Scientist: Let's go through this minibinder one replacement at a time. The target is a serine protease inhibitor from the fungus Tulasnella sp. JGI-2019a, and the sequence may be just one domain of it.
Target: MSIESGLYIVVNKANGHNIGRYPVEDRSLLPKRVMVLPQGVQAPMWIIEKKPDSNYTMKAGGAPASTQNSLLFVSLIDGIPPPAASWCITATPQHGENTYIIELDDKSAGWVVPDTNPDGGDLVQVQVKPLISTKSMPPQYPATELFTLIRIDRE
Starting binder, 89 residues: SSDEEHLERLREIAKEFNELIKELREDAKEEGSIFRMLLVEAISVRNTLVSYAEDNGLIDDWKLVIDYFRKQLRSLREKRRRLREEAAQ

The two are predicted to dock like this:
């Protein structure tokens, strides 16, 4: 079932970490990185809005999610690349309740948490790469490509 | 100085965001979740503005920053206006 427009927390299934903008950013208006957040960082809110074509916009801190060089950003200014992306959010109930893959609207690439295990808490930026899945029906995705979308504005 | 003038402009915009947020809080009480989403967006952008003003020594292009936040405020006011019109139907 497709998700509704609303306020969400986004969590990667592989590591259980929240996804979002890191609280410490430069004060330019250039694109901001979307990161796998360390444990203990307050969960940032995403505004997810369904468009008439049934794809989505996803905003953090008022800025829409975008991609450049296979990395996930939010873009603050129209006209400064990368442009805001349109996202296709597909339920994967075979992987659990409220579990999704998040792809560009042309499905050429999707959100991937790098399979990195840095000691000392290195911040890791979410990637936007072609997704890997099995050929089975339904397809099986690695947990690094799976996200739990937890709705927080229903109450 | 010119930076002091620019900082005061940012503070003025923050006050306008606070006025919009007050209005959206009332809208959200009255009309529910659509206004709550817009309220959260307005708060998020206002908080970003405040963060920039607090660390203003890190601002490279004041005109661009001021224009950005003004544009964000206008966009949110327009979206509120449209939602108010829809609610009045």
């Amino acid at each position: 079932m497709s998700i509704e427009s609303g306020l969400y927390i986004v969590v990667n299934k592989a590591n259980g970490h929240n996804i979002g903008r890191y609280p410490v950013e430069d004060r330019s208006l250039l694109p901001k990185r979307v990161m796998v957040l360390p444990q203990g960082v307050q969960a940032p809110m995403w505004i997810i809005e369904k468009k008439p074509d049934s794809n989505y916009t996803m905003k953090a801190g008022g800025a829409p999610a975008s991609t450049q060089n296979s990395l996930l950003f939010v873009s603050l200014i129209d006209g400064i690349p990368p442009p805001a992306a349109s996202w296709c959010i597909t339920a994967t109930p075979q992987h659990g309740e409220n579990t999704y893959i998040i792809e560009l609207d042309d499905k050429s690439a999707g959100w991937v948490v790098p399979d990195t295990n840095p000691d000392g808490g290195d911040l890791v930026q979410v990637q936007v790469k072609p997704l890997i899945s099995t050929k089975s029906m339904p397809p099986q995705y690695p947990a690094t490509e799976l996200f739990t979308l937890i709705r927080i504005d229903r109450e | 100085s010119s930076d002091e003038e620019h900082l005061e402009r940012l503070r003025e915009i923050a006050k306008e965001f606070n006025e919009l947020i007050k209005e959206l809080r009332e809208d959200a009480k009255e009309e529910g979740s659509i206004f709550r989403m817009l309220l959260v967006e307005a708060i998020s952008v206002r908080n970003t503005l405040v963060s920039y003003a607090e660390d203003n020594g890190l601002i490279d292009d004041w005109k661009l920053v001021i224009d950005y936040f003004r544009k964000q405020l206008r966009s949110l006011r327009e979206k509120r206006r449209r939602l108010r019109e829809e609610a009045a139907q």
Which part of the target does the binder sit on?

Colleague: A patch with three kinds of surface. There is a strand region with G6, L7, I47, E49 and K59, a greasy loop area around L29, L76 and I77, and a charged loop with E25 and R27. Every structure here is a computed model, and it is also calculation that decides whether a replacement helps, hurts or makes no difference.

In the starting model, the binder's helix 2 does most of the work. Its M37 covers G6, L7 and E49, V40 touches L7 and M45, and E41 sits on I47 and forms a salt bridge with K59. Further along, S51 and Y52 meet the loop at R27 to L29. From helix 3, L64, V65 and Y68 cover L29 and its neighbors, while K79 pairs with the target's E49.

Scientist: Start with E41P, in the middle of helix 2. The glutamate touches I47 and holds that salt bridge with K59. How does proline do?

Colleague: It ranks far worse, so the starting binder remains the working design. The model gives no reliable placement for this mutant, so there are no new contacts to read. Proline usually disrupts a helix when placed inside one, and it also has no charge to offer K59; either could contribute.

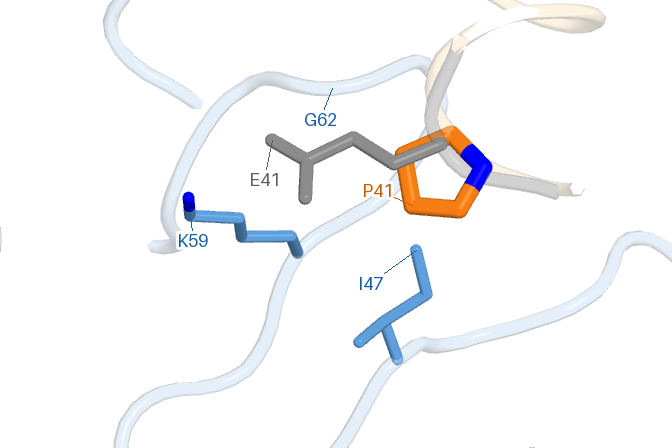
E41P laid onto the earlier design's pose, with the old side chain in gray, the new one in orange and target residues I47, K59 and G62 in blue. In every panel, a dashed line is a polar contact in that particular model; the text follows the consensus of the predictions, so the two can differ.

Scientist: And E41R, which keeps a long side chain there but reverses its charge?

Colleague: The calculation strongly disfavors it, and the working design is unchanged. Again the predicted pose is too uncertain to list contacts. The likely problem is charge: arginine would bring a second positive group to K59, where the glutamate had offered a negative one.

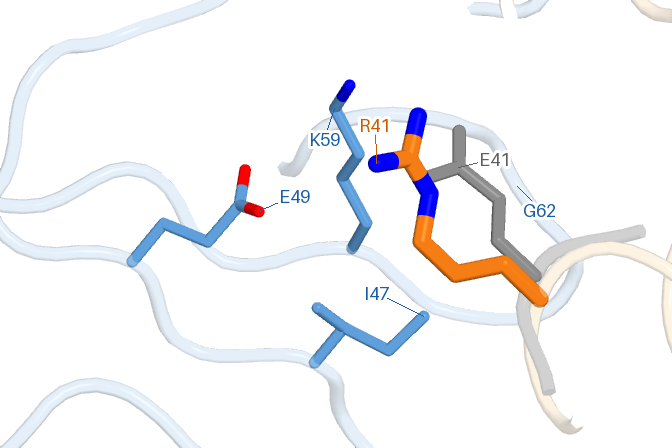
E41R near target residues I47, E49, K59 and G62.

Scientist: Next is a triple mutant on helix 2, M37E + V40I + T48N. M37 lies over G6, L7 and E49, V40 touches L7 and M45, and T48 has only a marginal contact with G61.

Colleague: That one underperforms in silico by a wide margin and is not carried forward. The binding pose isn't dependable, so the three effects can't be separated. M37E is a plausible contributor, since it swaps a greasy side chain for an acid close to the target's own acid, E49.

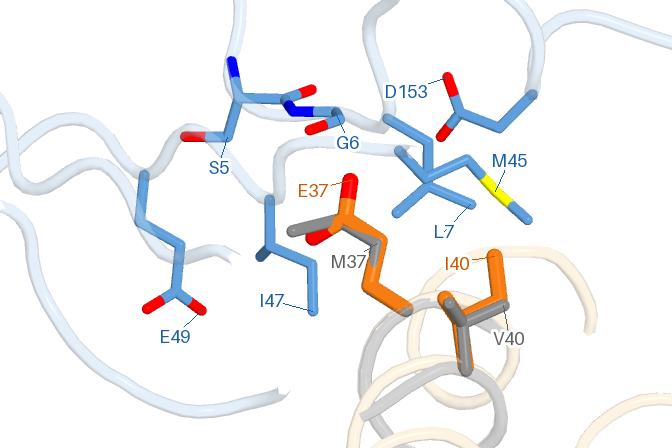
M37E and V40I laid onto the earlier design's pose, near target residues S5, G6, L7, M45, I47, E49 and D153.

Scientist: What about S33T + D61Y? S33 is near the start of helix 2 and D61 is in the loop before helix 3. Neither has a steady contact with the target.

Colleague: Even so, the pair is computed to be very unfavorable, and the working design stays put. No trustworthy pose comes out for the mutant. The contacts don't explain this result, and nothing here tells us which of the two replacements matters.

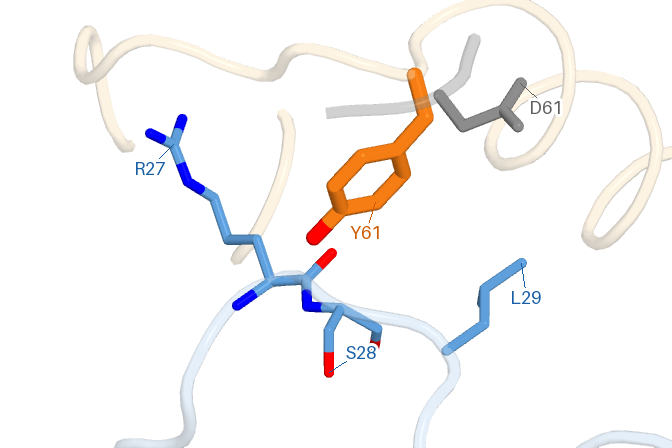
D61Y near target residues R27, S28 and L29.

Scientist: Then four together on helix 2: M37A + E41M + S44K + S51D. M37 and E41 have the contacts we've covered, S44 touches G61, and S51 hydrogen-bonds to R27 through both its backbone and its side chain.

Colleague: It ranks far worse than the working design, which is kept. The model can't place this mutant with confidence either. Two losses are clear from the chemistry: alanine is much smaller than methionine over the strand, and methionine has no charge for K59. How much each counts is unknown.

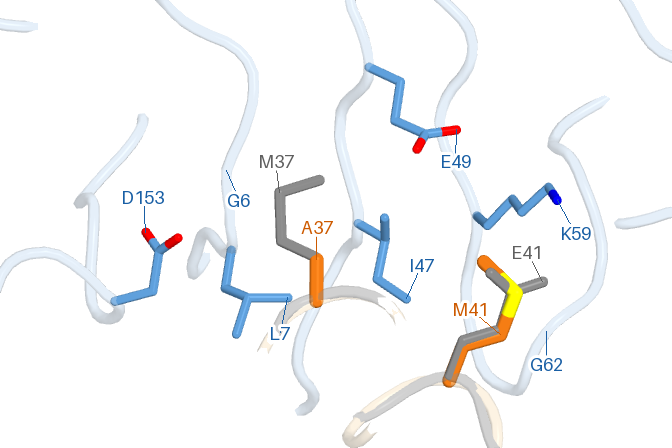
M37A and E41M laid onto the earlier design's pose, near target residues G6, L7, I47, E49, K59, G62 and D153.

Scientist: A gentler-looking set now, M37L + E41Q + Y52L + Y68F. Y52 lies against R27, S28 and L29 and its side chain hydrogen-bonds to the backbone of S28. Y68, on helix 3, touches L29 and L76.

Colleague: This mutant ranks worse too, though the gap is smaller than in the earlier cases. The working design holds, and the new contacts can't be read reliably. E41Q gives up the charge facing K59, and Y52L gives up a hydroxyl that was hydrogen-bonding, so lost polar pairing is a reasonable guess for part of the drop.

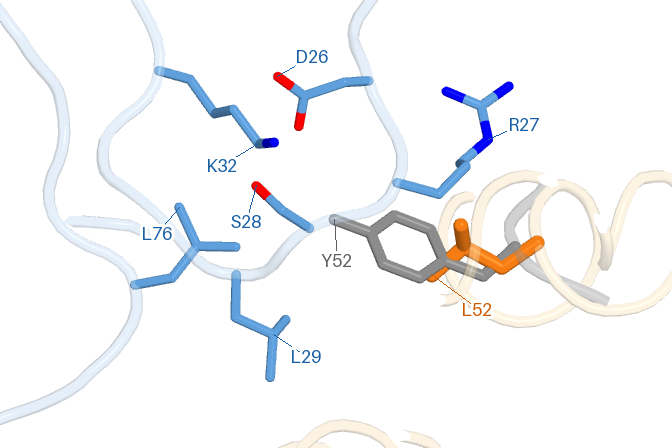
Y52L laid onto the earlier design's pose, near target residues D26, R27, S28, L29, K32 and L76.

Scientist: S33T comes up again, this time as S33T + V40A + E54S. S33 and E54 have no steady contact, and V40 touches L7 and M45.

Colleague: This mutant outperforms the working design in silico and replaces it. T33 now comes marginally near R151 and D153, A40 still reaches L7 and M45, and S54 touches nothing steadily. Y52 loses its contact with S28. Those changes are too small to account for the gain, though they do suggest that the smaller alanine is tolerated at 40.

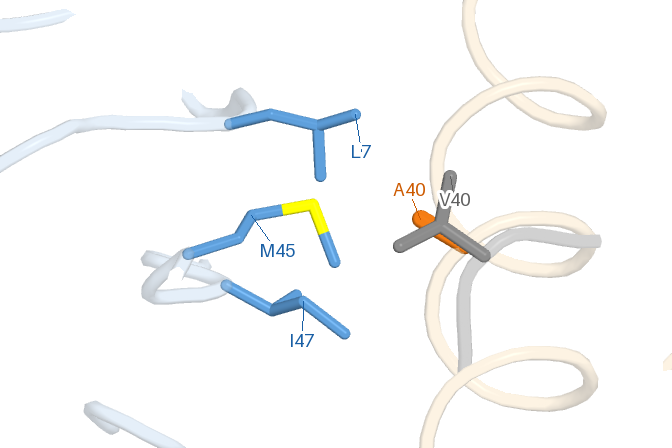
V40A near target residues L7, M45 and I47.

Scientist: From that new working design, S44G + S51R. S44 touches G61, and S51 has its two hydrogen bonds to R27.

Colleague: The pair is computed to be favorable, so it becomes the working design. R51 forms a salt bridge with E25, and its side chain hydrogen-bonds to the backbone of P23. G44 keeps only a faint contact with G61. Nearby, A40 moves from M45 to I47, and Y68 picks up I77. The opposite charges of R51 and E25 are the most obvious new attraction, but the two replacements weren't separated.

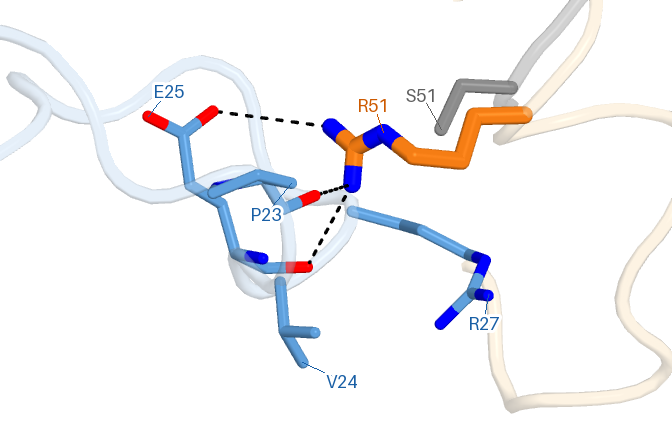
S51R near target residues P23, V24, E25 and R27.

Scientist: Now a single replacement on helix 3, Y68R. In the current model the tyrosine touches L29, L76 and I77. Does arginine belong there?

Colleague: The calculation favors it, and Y68R is carried forward. R68 touches I77 and D78, and its side chain hydrogen-bonds to the backbone of D78. It gives up L29 and L76 in exchange. A long, polar side chain probably suits this edge of the site because it can lie along I77 and still find a hydrogen-bonding partner.

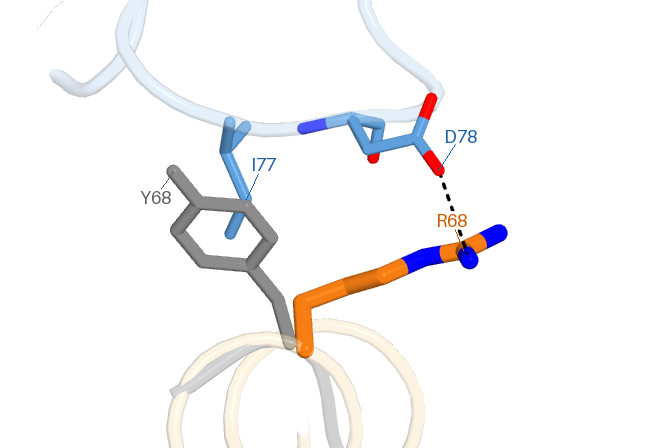
Y68R near target residues I77 and D78, with the old binder laid onto the new pose.

Scientist: Back to position 33 with T33R. The threonine has only slight contact with R151 and D153.

Colleague: T33R ranks far worse, and the working design keeps its threonine. The arginine does gain a salt bridge with E4, but it also lies close to R151, which carries the same charge. That repulsion may outweigh the new pairing.

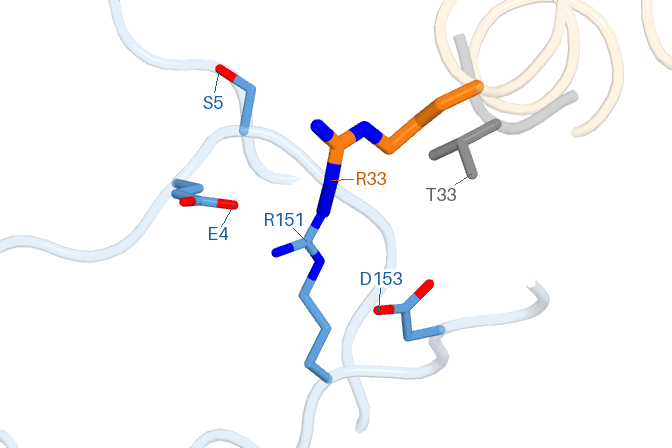
T33R near target residues E4, S5, R151 and D153.

Scientist: Next, E31G + E41D + T48N + D55A. E31 is on helix 1 and touches nothing steadily. E41 contacts K59 and keeps its salt bridge, T48 touches L76, and D55 touches R27.

Colleague: The four together rank better and form the new working design. N48 hydrogen-bonds to R21, its side chain also bonds to the backbone of G61, and it stays against L76. D41 keeps the salt bridge with K59 and touches I47 as well. A55 still meets R27, G31 remains without contact, and T33 now hydrogen-bonds to R151. The polar side chain of N48 offers the clearest new interactions, but no single replacement can take the credit.

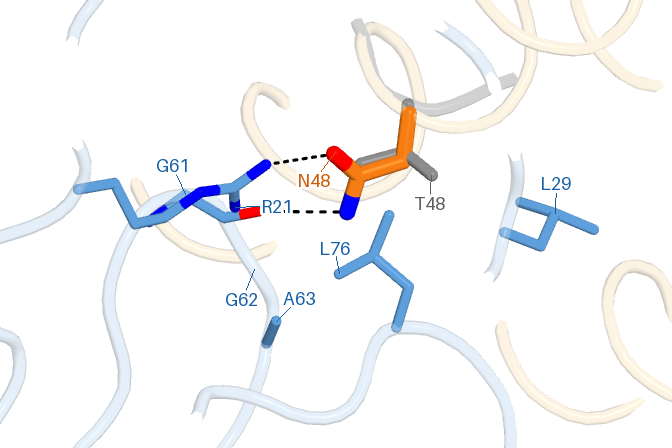
T48N near target residues R21, L29, G61, G62, A63 and L76.

Scientist: Two on helix 3, then: V65G + K79H. V65 touches L29, and K79 forms a salt bridge with E49.

Colleague: Together they are strongly disfavored by the calculation, and the working design stands. H79 actually gains contacts, touching G6, L7 and I47 and hydrogen-bonding to E49. G65 touches nothing, the whole pose shifts, and T33 loses its contact with D153. Losing valine's greasy bulk against L29 is one likely cost, though the pair can't be untangled.

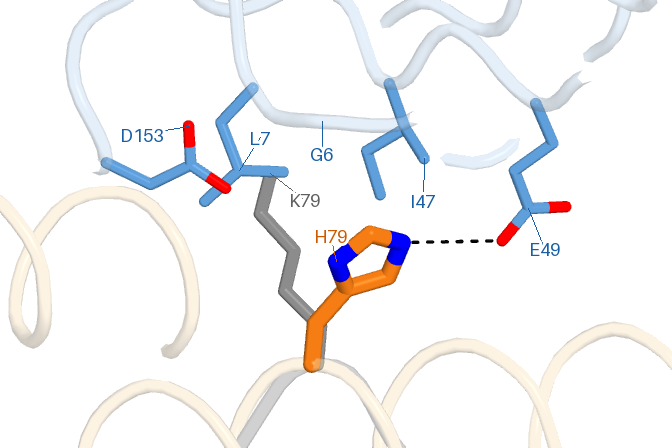
K79H near target residues G6, L7, I47, E49 and D153, with the old binder laid onto the new pose.

Scientist: F69D is a single replacement on the same helix. The phenylalanine lies against L29 and I77.

Colleague: Aspartate there underperforms badly in silico, so F69 stays. D69 has no steady contact with the target at all. A small charged group is a poor substitute for an aromatic ring facing leucine and isoleucine.

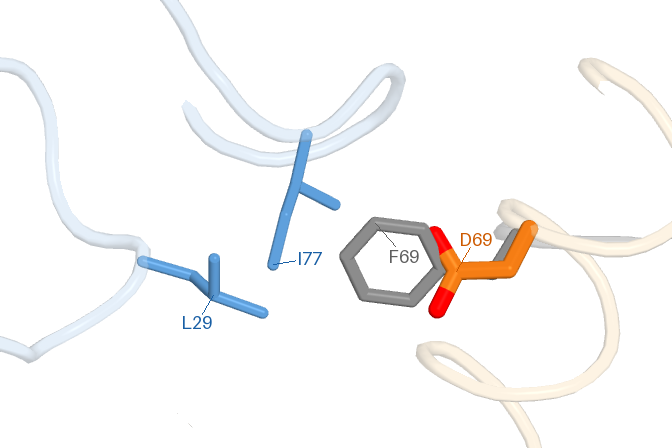
F69D near target residues L29 and I77.

Scientist: Would F69K do any differently, given lysine's longer side chain?

Colleague: It still ranks worse, but by less than aspartate did, and the working design is unchanged. The lysine side chain hydrogen-bonds to the backbone of L76, yet the contacts with L29 and I77 are gone. One hydrogen bond probably doesn't repay that greasy contact.

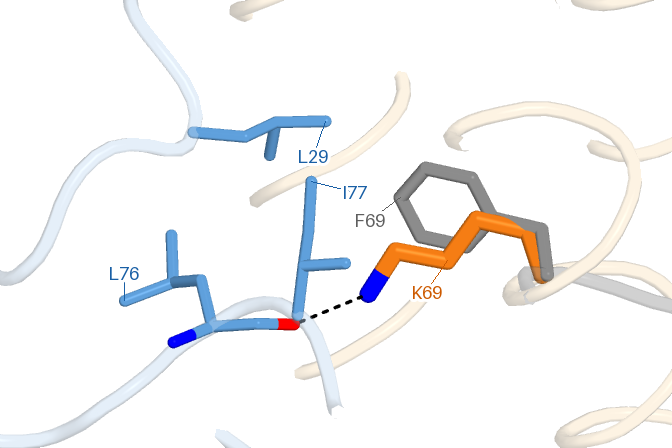
F69K near target residues L29, L76 and I77.

Scientist: On helix 2 again, T33Y + M37L. T33 now hydrogen-bonds to both R151 and D153, and M37 covers S5, G6, L7, I47 and E49.

Colleague: That mutant is computed to be unfavorable and is set aside. Y33 touches S5 and D153 but makes neither of the threonine's hydrogen bonds. L37 keeps S5, G6 and L7 and loses I47 and E49. Lost polar contacts at 33 and reduced coverage at 37 both fit the drop, in unknown proportion.

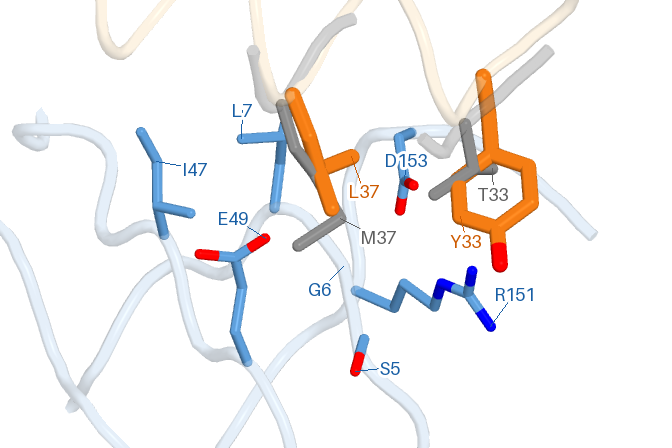
M37L and T33Y near target residues S5, G6, L7, I47, E49, R151 and D153.

Scientist: And T33I + S54D + F69M? S54 hydrogen-bonds to R27 in this model, and we've covered the other two.

Colleague: The calculation ranks it worse, so nothing changes in the working design. I33 touches L7 and D153 without any hydrogen bond, D54 has only a glancing contact with R27, and M69 is left with a weak touch on I77. R51 also loses its contact with R27. Isoleucine can't replace threonine's hydroxyl, which may be part of the cost.

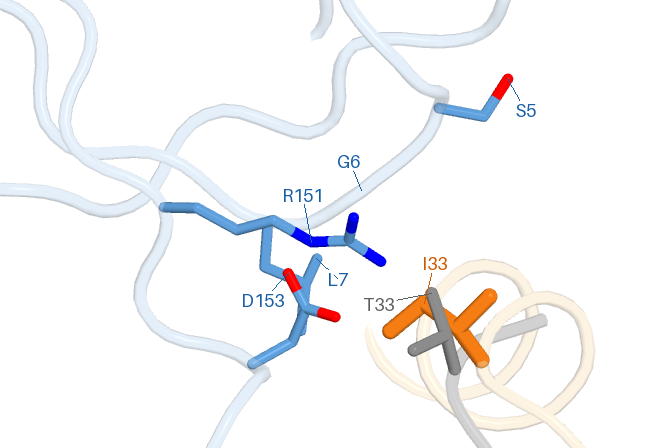
T33I near target residues S5, G6, L7, R151 and D153.

Scientist: Then R68E, which reverses the charge beside D78. The arginine touches I77 and D78, and its side chain bonds to the backbone of D78.

Colleague: It comes out level with the working design, which is kept. E68 makes the same contacts, including the hydrogen bond to the backbone of D78, although its charge now matches that of D78. Q72 also gains a hydrogen bond to the backbone of L76. The shared hydrogen bond seems to matter more here than the sign of the charge.

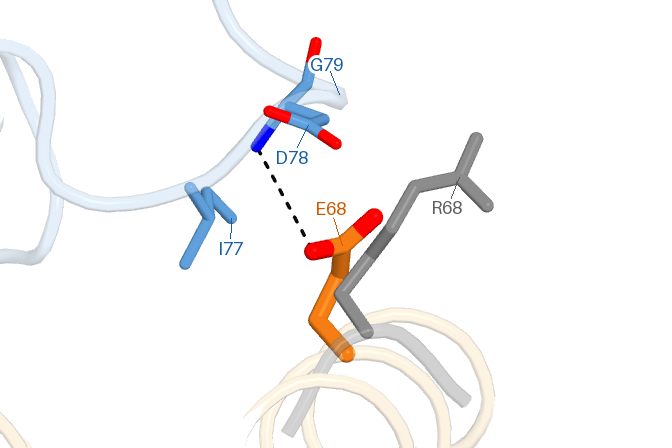
R68E near target residues I77, D78 and G79.

Scientist: So which sequence comes out on top overall?

Colleague: The one carrying S33T, V40A, E54S, S44G, S51R, Y68R, E31G, E41D, T48N and D55A. It ranks far better than the starting binder, and its modelled interface is confident. Whether it binds in reality is unknown.
Best design: SSDEEHLERLREIAKEFNELIKELREDAKEGGTIFRMLLADAIGVRNNLVRYASANGLIDDWKLVIDRFRKQLRSLREKRRRLREEAAQ

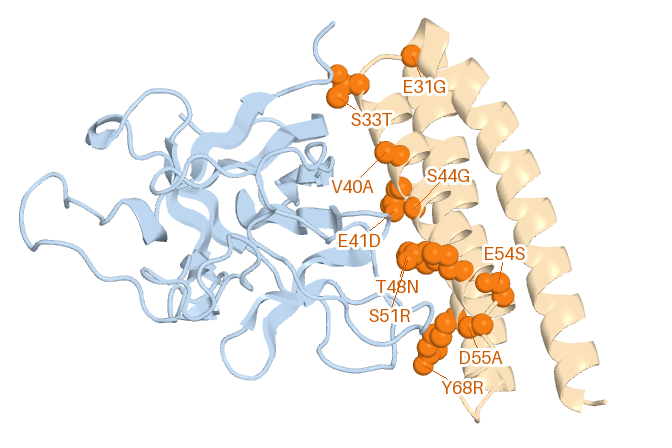
The whole final complex, with the target in pale blue, the binder in pale orange and the side chains that differ from the start shown as orange spheres.

Scientist: What does this target want from a binder, then?

Colleague: Going by the predictions, it wants a greasy core with well-matched polar contacts around it. At 69, the aromatic ring against L29 and I77 is the best-supported feature: aspartate and lysine each rank worse alone, and methionine appears in a losing combination. V65 also lies on L29, and the only mutant that removes it does far worse, though K79H came with it.

Over the strand, M37 is worth keeping. Glutamate, alanine and leucine all appear there in losing mutants, always with other replacements. Position 41 favors an acid facing K59. Proline and arginine fail badly on their own, methionine and glutamine sit in losing sets, and aspartate is in a winning one.

Position 33 favors a small side chain with a hydroxyl near R151 and D153. Arginine is strongly disfavored there, and tyrosine and isoleucine rank worse in company. S33T itself appears in both a losing and a winning mutant, so its own effect is unsettled. The same is true of T48N, although N48 makes convincing modelled hydrogen bonds to R21 and G61.

At 51, a positive charge can pair with E25, with the caveat that R51 arrived alongside S44G. At 68, a long polar side chain that reaches the backbone of D78 is favored, and either charge will do.

As for what to avoid, the predictions speak against a positive charge next to K59 or R151, a proline within helix 2, and polar replacements for the ring over L29 and I77. They also show that an extra contact isn't enough by itself: T33R gains a salt bridge, F69K gains a hydrogen bond, and both still rank worse.